# Shaping a nanobody against a Zn-ribbon OB-fold protein

The target is a Zn-ribbon domain-containing OB-fold protein from Actinomycetes.

Target sequence: MTSVLEHELLRDDILAIEPFRLIGTRCEPAGHVTFPRRDFCPTCHSADVENCDLPLDGTLETFTTVRQAPPGLAVPYMLGFVKLDGPVVLLSRIVGGDRVAPQIGARVHAIPYLLNSSGKELLAFAFELVEEDRNA

Starting nanobody: QVQLVESGGGLVQPRGSLRLSCAASGFTSRTSIMSWYRQAPGKEREMVSTINLYDDRTNYSDSVKGRFTISRDNAKNTVYLHMNSLKPEDTAVYYCNALSTRPVPWGQGTQVTVSS

Structure prediction before any mutation:
């Protein structure tokens, strides 16, 4: 019996779970790829777009530790810009910093992740710092 | 692939306590949340508790807050559910599960029965 995820998705138009995917937009005329998924290309403004699955591996471009947040949000946590293996840069929570020291240029991998919003657990994503298999 | 085995269920009197265990094998860095669910006869499976494997943040359903505690032991790849002040309405099959990039199969669960 496979797991059926019983949590509400944060955004069901940009995220899928079985299998885990991040969903962006590719425009037909020029092939621009963007995230999140939209009904138009923000680069060329074409409405001739289709959904596309995004790479789940990337490189940490920048990061910061959030130490103050609205009530109900646990701190500290790390946010960072991730350059996916491809044209997309996105903002995400970064996890795994206790095990792998964060630094610019570090490899990261997308994972499903739960966010608490107003007392409700919502299924979203984060990027995990990847442990080096060998000497880097 | 992650495989999860629940244990520790049994028959207990009201206001009693029980500790459930969830042993994991094949654990990977791609698992972010471990969860306990339960299913009573004739009811839908419901979330009981979660623990975030990156920051140890926990969450509980309202029906168990203050009575149940989820915890883990990284050295043993084991997650626990400490159940106190048990009530007849806690009677159910308890399952653990994980949020991972790939679906994790449900196990057989462990039966908890609180006598009335």

All structures and binding effects described here are computed, not measured.

## CDR3 and the tip of CDR2

Step 1 makes three mutations in the binder's CDR3 loop (numbering is sequential along each chain): L to W at position 99, S to F at position 100 and T to Y at position 101. L99 rests against target L5, P112, Y113, L114 and L123, S100 grazes target P112, and T101 meets target F20, I111 and P112.

Predicted affinity is lower, so the starting nanobody remains the working design. No reliable binding geometry emerges. Three aromatic rings may be too bulky here, but their effects cannot be separated.

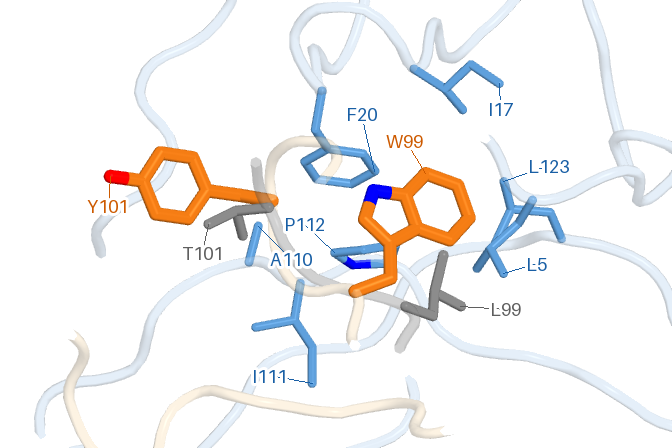
L to W at position 99 and T to Y at position 101 near target F20, P112 and L123, with old side chains gray, new ones orange and target residues blue. Throughout, dashed lines are the polar contacts of just the one model drawn; the discussion ignores those that don't recur across predictions.

Step 2 changes Y to A at position 54 and R to N at position 57, both in CDR2. Y54 lies against target V95, G96, I111 and E128, hydrogen bonding to the last, while R57 sits near the similarly positive target R93.

This variant is expected to be a much stronger binder and becomes the working design. A54 touches target V95, and N57 brushes target Y113. Binder S32 and I33 gain packing along target I111 to Y113, although binder N52 loses its hydrogen bond to Y113 and binder L99 loses some packing. Removing a large ring and a charge repulsion may let the loops settle better, with neither mutation credited alone.

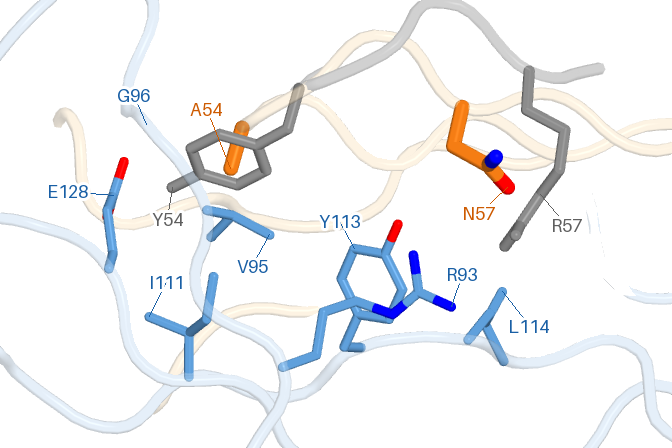
Y to A at position 54 and R to N at position 57, beside target R93, V95, Y113 and E128.

Step 3 combines R to E at position 30, N to H at position 52 and L to F at position 99. In CDR1, R30 just reaches target H109. N52 leans on target Y113 and hydrogen bonds to the backbone of target L114, while L99 contacts target P112 and L123.

Predicted affinity is far lower, and the mutations are dropped. The nanobody cannot be placed with confidence, leaving it unclear whether the charge reversal or either new ring is responsible.

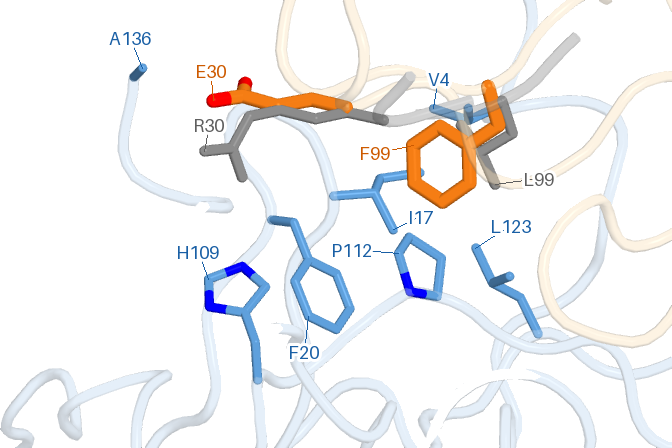
L to F at position 99 and R to E at position 30, with target H109, P112 and L123.

Step 4 changes A to T at position 54, where the alanine's methyl group meets target V95.

The result is expected to be a much weaker binder, so alanine stays. T54 still touches V95, so the contacts do not explain the loss. A branched side chain bearing a hydroxyl may fit poorly so near a hydrophobic surface.

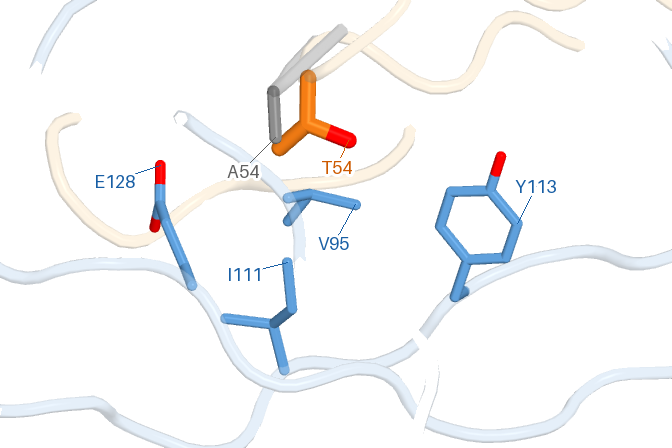
A to T at position 54, among target V95, I111, Y113 and E128.

## CDR2 along the target's Y113 and L114

Step 5 pairs N to D at position 52 with P to L at position 103. N52 engages target Y113 and the L114 backbone, and P103, in CDR3, rests on target E18.

Predicted affinity is much lower, and neither mutation is kept. There is no dependable model of this complex. Aspartate's side chain cannot donate a hydrogen bond as asparagine's does, and losing proline may loosen CDR3; either could matter.

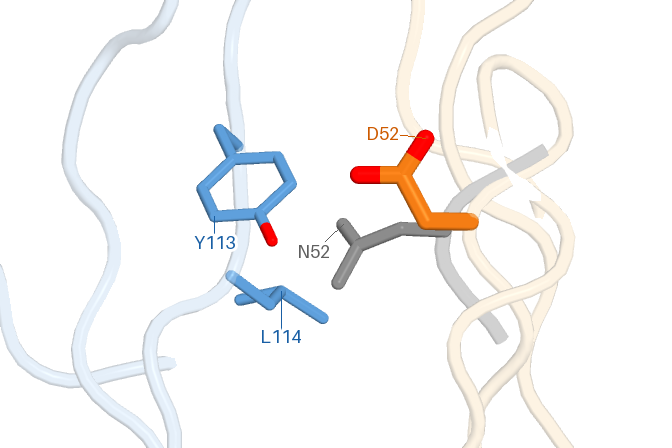
N to D at position 52, next to target Y113 and L114.

Step 6 changes only N to I at position 52, putting a hydrocarbon in place of the amide that touches target Y113 and bonds to the L114 backbone.

A weaker binder is expected, and asparagine is retained. I52 lies against both target residues but makes no hydrogen bond. Hydrophobic contact apparently does not repay the loss of that polar link.

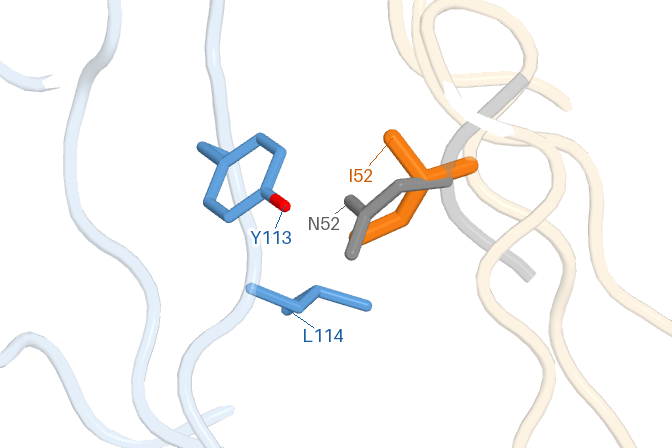
N to I at position 52, with target Y113 and L114.

Step 7 makes two CDR2 mutations, T to N at position 50 and L to Q at position 53. T50 contacts target L114 and hydrogen bonds to target E121, while L53 skims target R99.

Predicted affinity is lower, leaving the working design unchanged. N50 preserves the threonine's contacts, and Q53 has no lasting partner on the target. Such small differences offer no clear explanation.

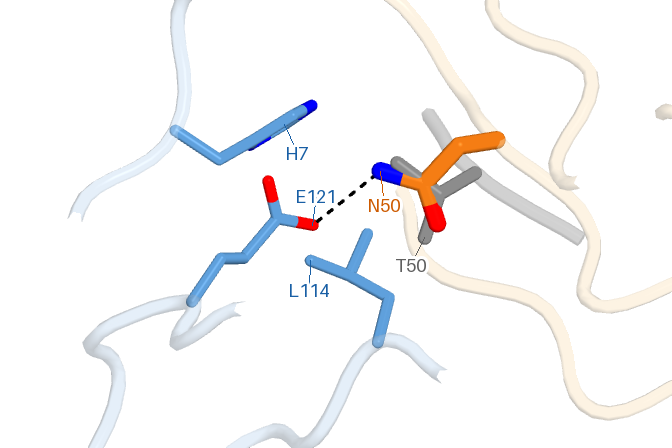
T to N at position 50, near target H7, L114 and E121.

Step 8 tries N to S at position 52, shortening the side chain that reaches target Y113 and the L114 backbone.

The variant is expected to be a far weaker binder and is set aside. Its position on the target is uncertain. Serine can form hydrogen bonds too, so polarity alone seems insufficient: the amide's reach and geometry probably count.

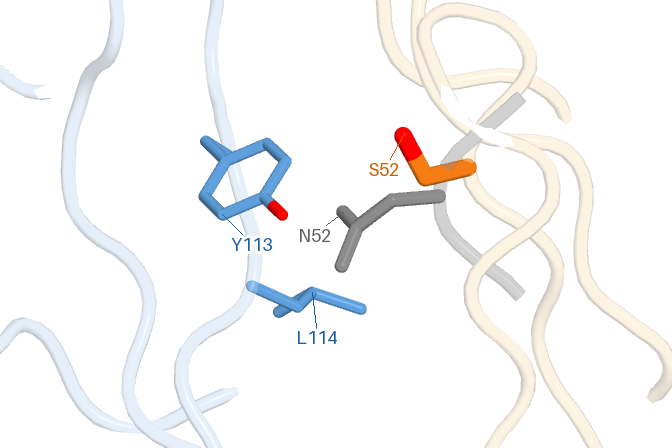
N to S at position 52, beside target Y113 and L114.

Step 9 combines R to H at position 30 with N to L at position 52. R30 lightly touches target H109, and N52 holds target Y113 and the L114 backbone.

Predicted affinity is much lower, and both are discarded. H30 gains packing and a hydrogen bond with target H109. L52 meets target Y113 and L114 without the backbone bond, and hydrogen bonds from binder Y37 to target H7 and binder T50 to target E121 disappear. Given steps 6 and 8, losing asparagine is the likelier cause.

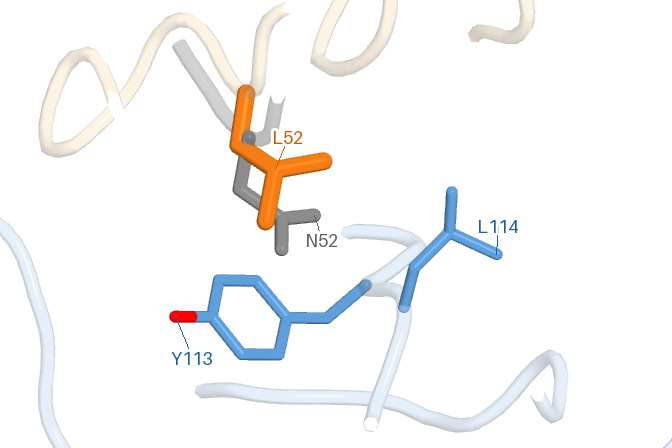
N to L at position 52, alongside target Y113 and L114.

## CDR2 from the target's V95 to E121

Step 10 changes N to L at position 59, T to K at position 101 and V to L at position 104. N59, in CDR2, touches and hydrogen bonds to target N116 and E121. T101 rests on target F20, and V104 has no consistent contact.

Predicted affinity is about the same, so the working design stands. L59 spreads across target L114, L115, N116 and E121, while K101 and L104 make only glancing contacts. Binder M47 gains contact with target H7, and binder T50 loses its bond to E121. Added packing may roughly offset lost hydrogen bonds.

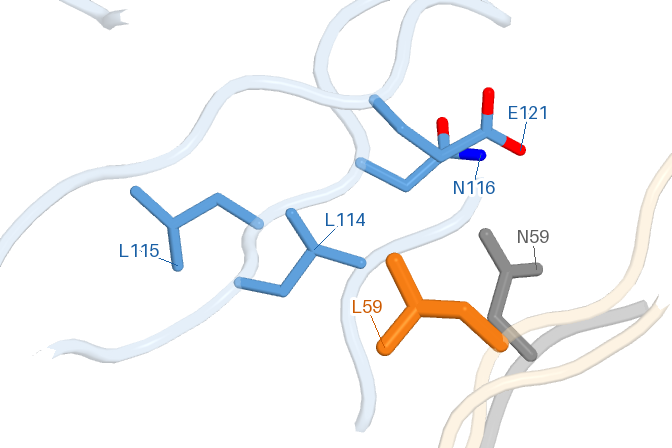
N to L at position 59, with target L114, L115, N116 and E121.

Step 11 brings together T to I at position 31, N to I at position 52 and N to R at position 57. T31 has no stable target contact, N52 engages target Y113 and the L114 backbone, and N57 grazes Y113.

This combination is expected to be a weaker binder and is not adopted. I31 stays unengaged, I52 packs without the backbone bond, and binder T50 loses its bond to target E121. R57 hydrogen bonds to target Y113 but returns positive charge near target R93. The isoleucine at 52 could suffice to explain the result, as in step 6.

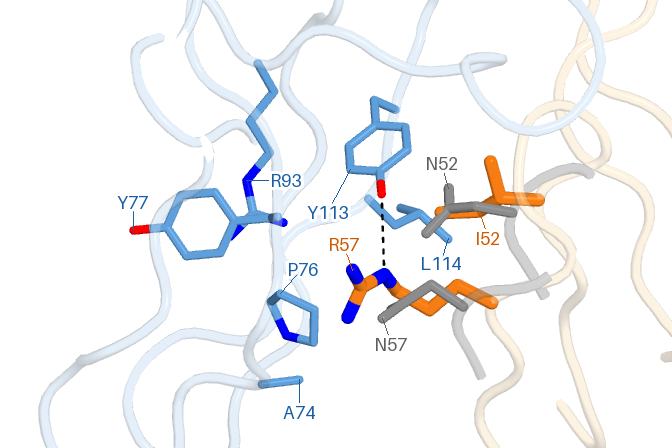
N to I at position 52 and N to R at position 57, near target R93, Y113 and L114.

Step 12 changes D to E at position 55, a CDR2 residue that lies against target Y113 and hydrogen bonds to it.

Predicted affinity is far lower, so aspartate remains. No trustworthy bound arrangement is found. Since the charge is unchanged, the extra methylene probably disturbs a closely spaced contact or the loop's shape.

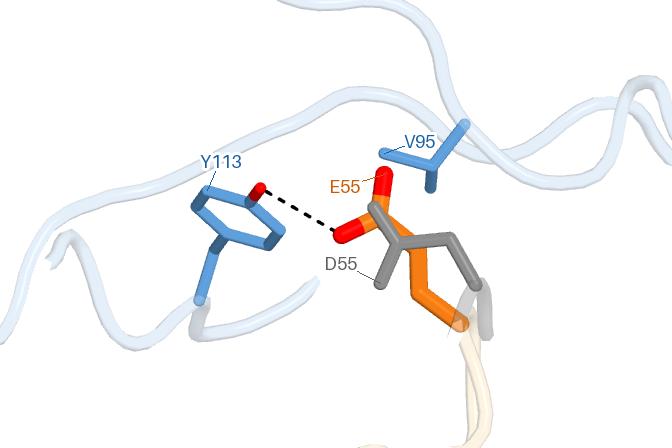
D to E at position 55, beside target V95 and Y113.

Step 13 combines T to S at position 50, N to L at position 59 and T to K at position 101. T50 touches target L114 and bonds to E121, N59 bonds to target N116 and E121, and T101 contacts target F20.

Predicted affinity is higher, and all three mutations enter the working design. L59 again covers target L114, L115, N116 and E121, S50 brushes target H7 and L114, and K101 has no persistent contact. Binder I33 gains target L5, binder Y37 switches its hydrogen bond from target H7 to the E6 backbone, and binder S32 releases target I111 and P112. Comparison with step 10 suggests that the smaller serine helps accommodate L59, although position 104 also differs.

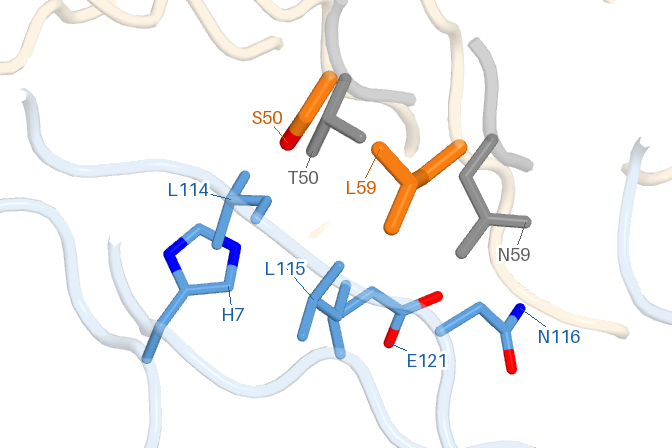
N to L at position 59 and T to S at position 50, with target H7, L114, N116 and E121.

## CDR3 and its neighboring loops

Step 14 changes S to G at position 100, where the serine makes no sustained contact with the target.

The variant is expected to be a stronger binder, and glycine is carried forward. G100 only skims target F20 and P112, but binder K101 now forms a backbone-to-backbone hydrogen bond with F20. Binder R102 meets target P19 and binder S32 meets target P112, while contacts with target L5 and E6 are lost. Glycine allows backbone angles that other residues disfavor, which probably helps its neighbors reach the target.

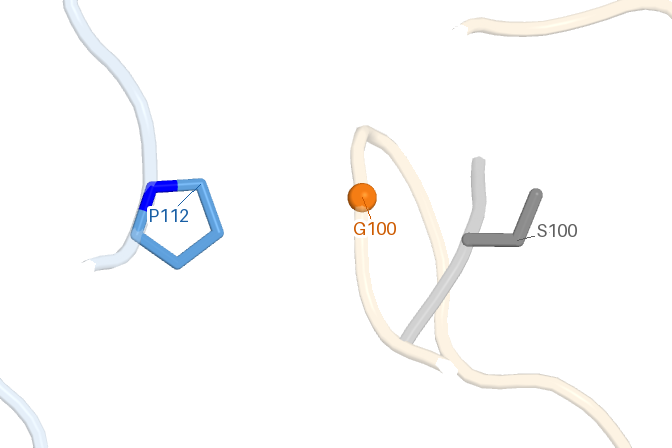
S to G at position 100, near target P112.

Step 15 introduces N to Y at position 52 and P to F at position 103. N52 now nestles against target Y113 and L114, keeping its backbone bond, and P103 sits on target I17 and E18.

Predicted affinity is much lower, and the pair is rejected. The complex has no convincing geometry. Either ring could crowd the interface, and the amide and the rigid proline are both gone.

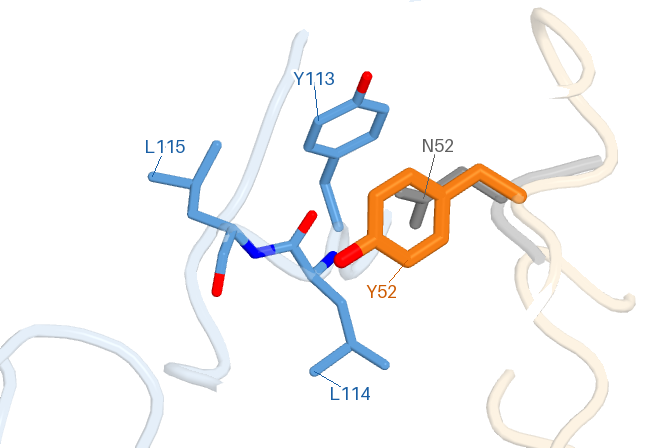
N to Y at position 52, overlaid on the earlier design's pose, with target Y113, L114 and L115.

Step 16 changes S to T at position 32, N to K at position 52 and A to I at position 54. S32 contacts target P112, and N52 holds target Y113 and L114. A54 touches target V95 and E128, and its backbone hydrogen bonds to target R99.

A far weaker binder is expected, so the working design is kept. New contacts cannot be assigned reliably. The result fits the earlier sensitivity of positions 52 and 54 without singling out any mutation.

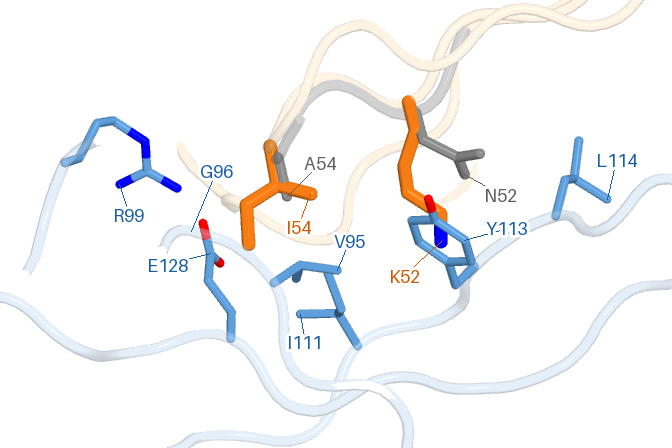
A to I at position 54 and N to K at position 52, overlaid on the earlier design's pose, near target V95, Y113, L114 and E128.

Step 17 tries D to I at position 55, N to M at position 97 and P to N at position 103. D55 lies against target V95 and Y113, hydrogen bonding to the tyrosine. N97 lacks a regular partner, and P103 meets target I17 and E18.

Predicted affinity is far lower, and none is retained. The binding mode is unresolved. Step 12 makes the loss of aspartate a plausible cause, though the other mutations may contribute.

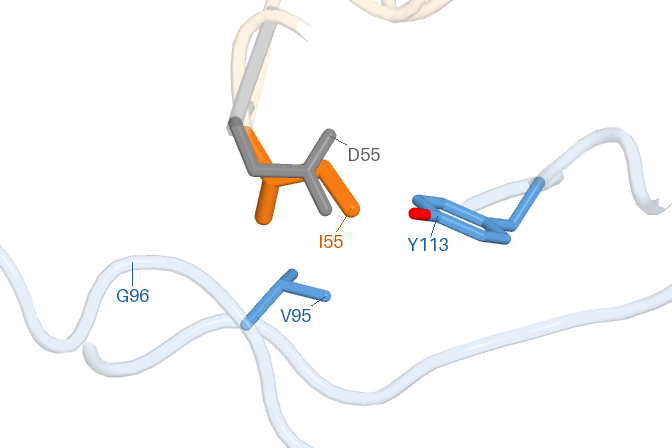
D to I at position 55, overlaid on the earlier design's pose, with target V95, G96 and Y113.

Step 18 changes V to L at position 104, a CDR3 residue with no lasting target contact.

Predicted affinity is essentially unchanged, and valine stays. L104 also finds no stable partner, although binder L59 gains contact with target E121. This tolerance supports the inference that serine at position 50 distinguishes step 13 from step 10.

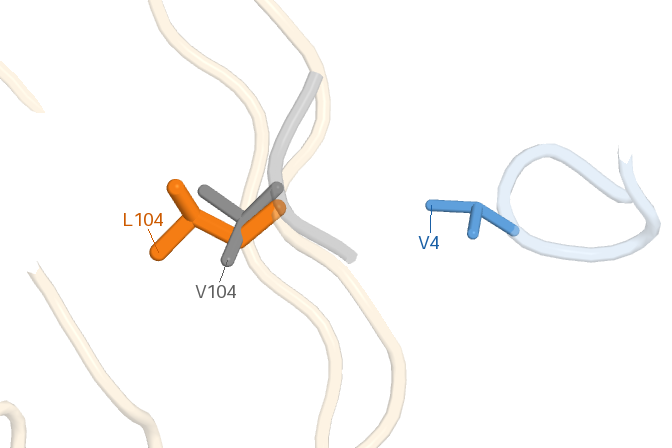
V to L at position 104, with target V4.

## The interface as a whole

The best design is the one reached in step 14, and it is expected to be a much stronger binder than the starting nanobody. Its new residues are S50, A54, N57, L59, G100 and K101.

Final sequence: QVQLVESGGGLVQPRGSLRLSCAASGFTSRTSIMSWYRQAPGKEREMVSSINLADDNTLYSDSVKGRFTISRDNAKNTVYLHMNSLKPEDTAVYYCNALGKRPVPWGQGTQVTVSS

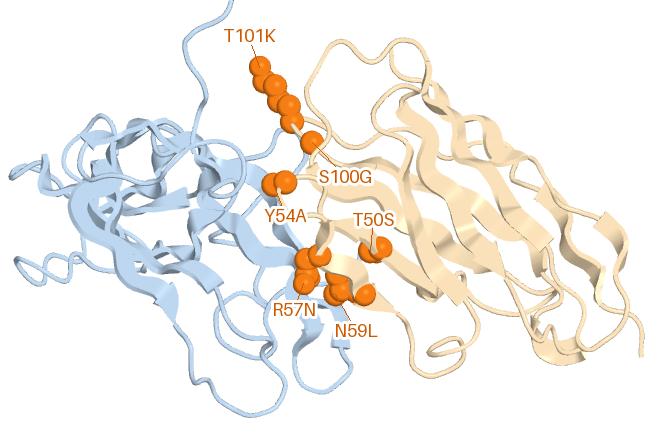
The whole final complex, with the target pale blue, the binder pale orange and side chains that differ from the start as orange spheres.

The predictions favor a binder that follows the target strand from I111 to N116 with closely fitted polar groups amid hydrophobic packing. In CDR2, they favor asparagine at 52 for the target's L114 backbone, aspartate at 55 for its Y113, and a small alanine at 54 beside its V95. Neutral asparagine at 57 is favored together with that alanine, and leucine at 59 in combination with serine at 50 and lysine at 101.

Binder I33 and L99 supply hydrophobic contact around target P112, and binder R30 ends up in a salt bridge with target E128. In CDR3, glycine at 100 appears to bring the loop against target P19 and F20, with proline at 103 resting on target I17 and E18.

The predictions argue against replacing binder N52, lengthening D55 or enlarging A54. More tentatively, they disfavor loading CDR3 with aromatic rings and placing positive charge near target R93.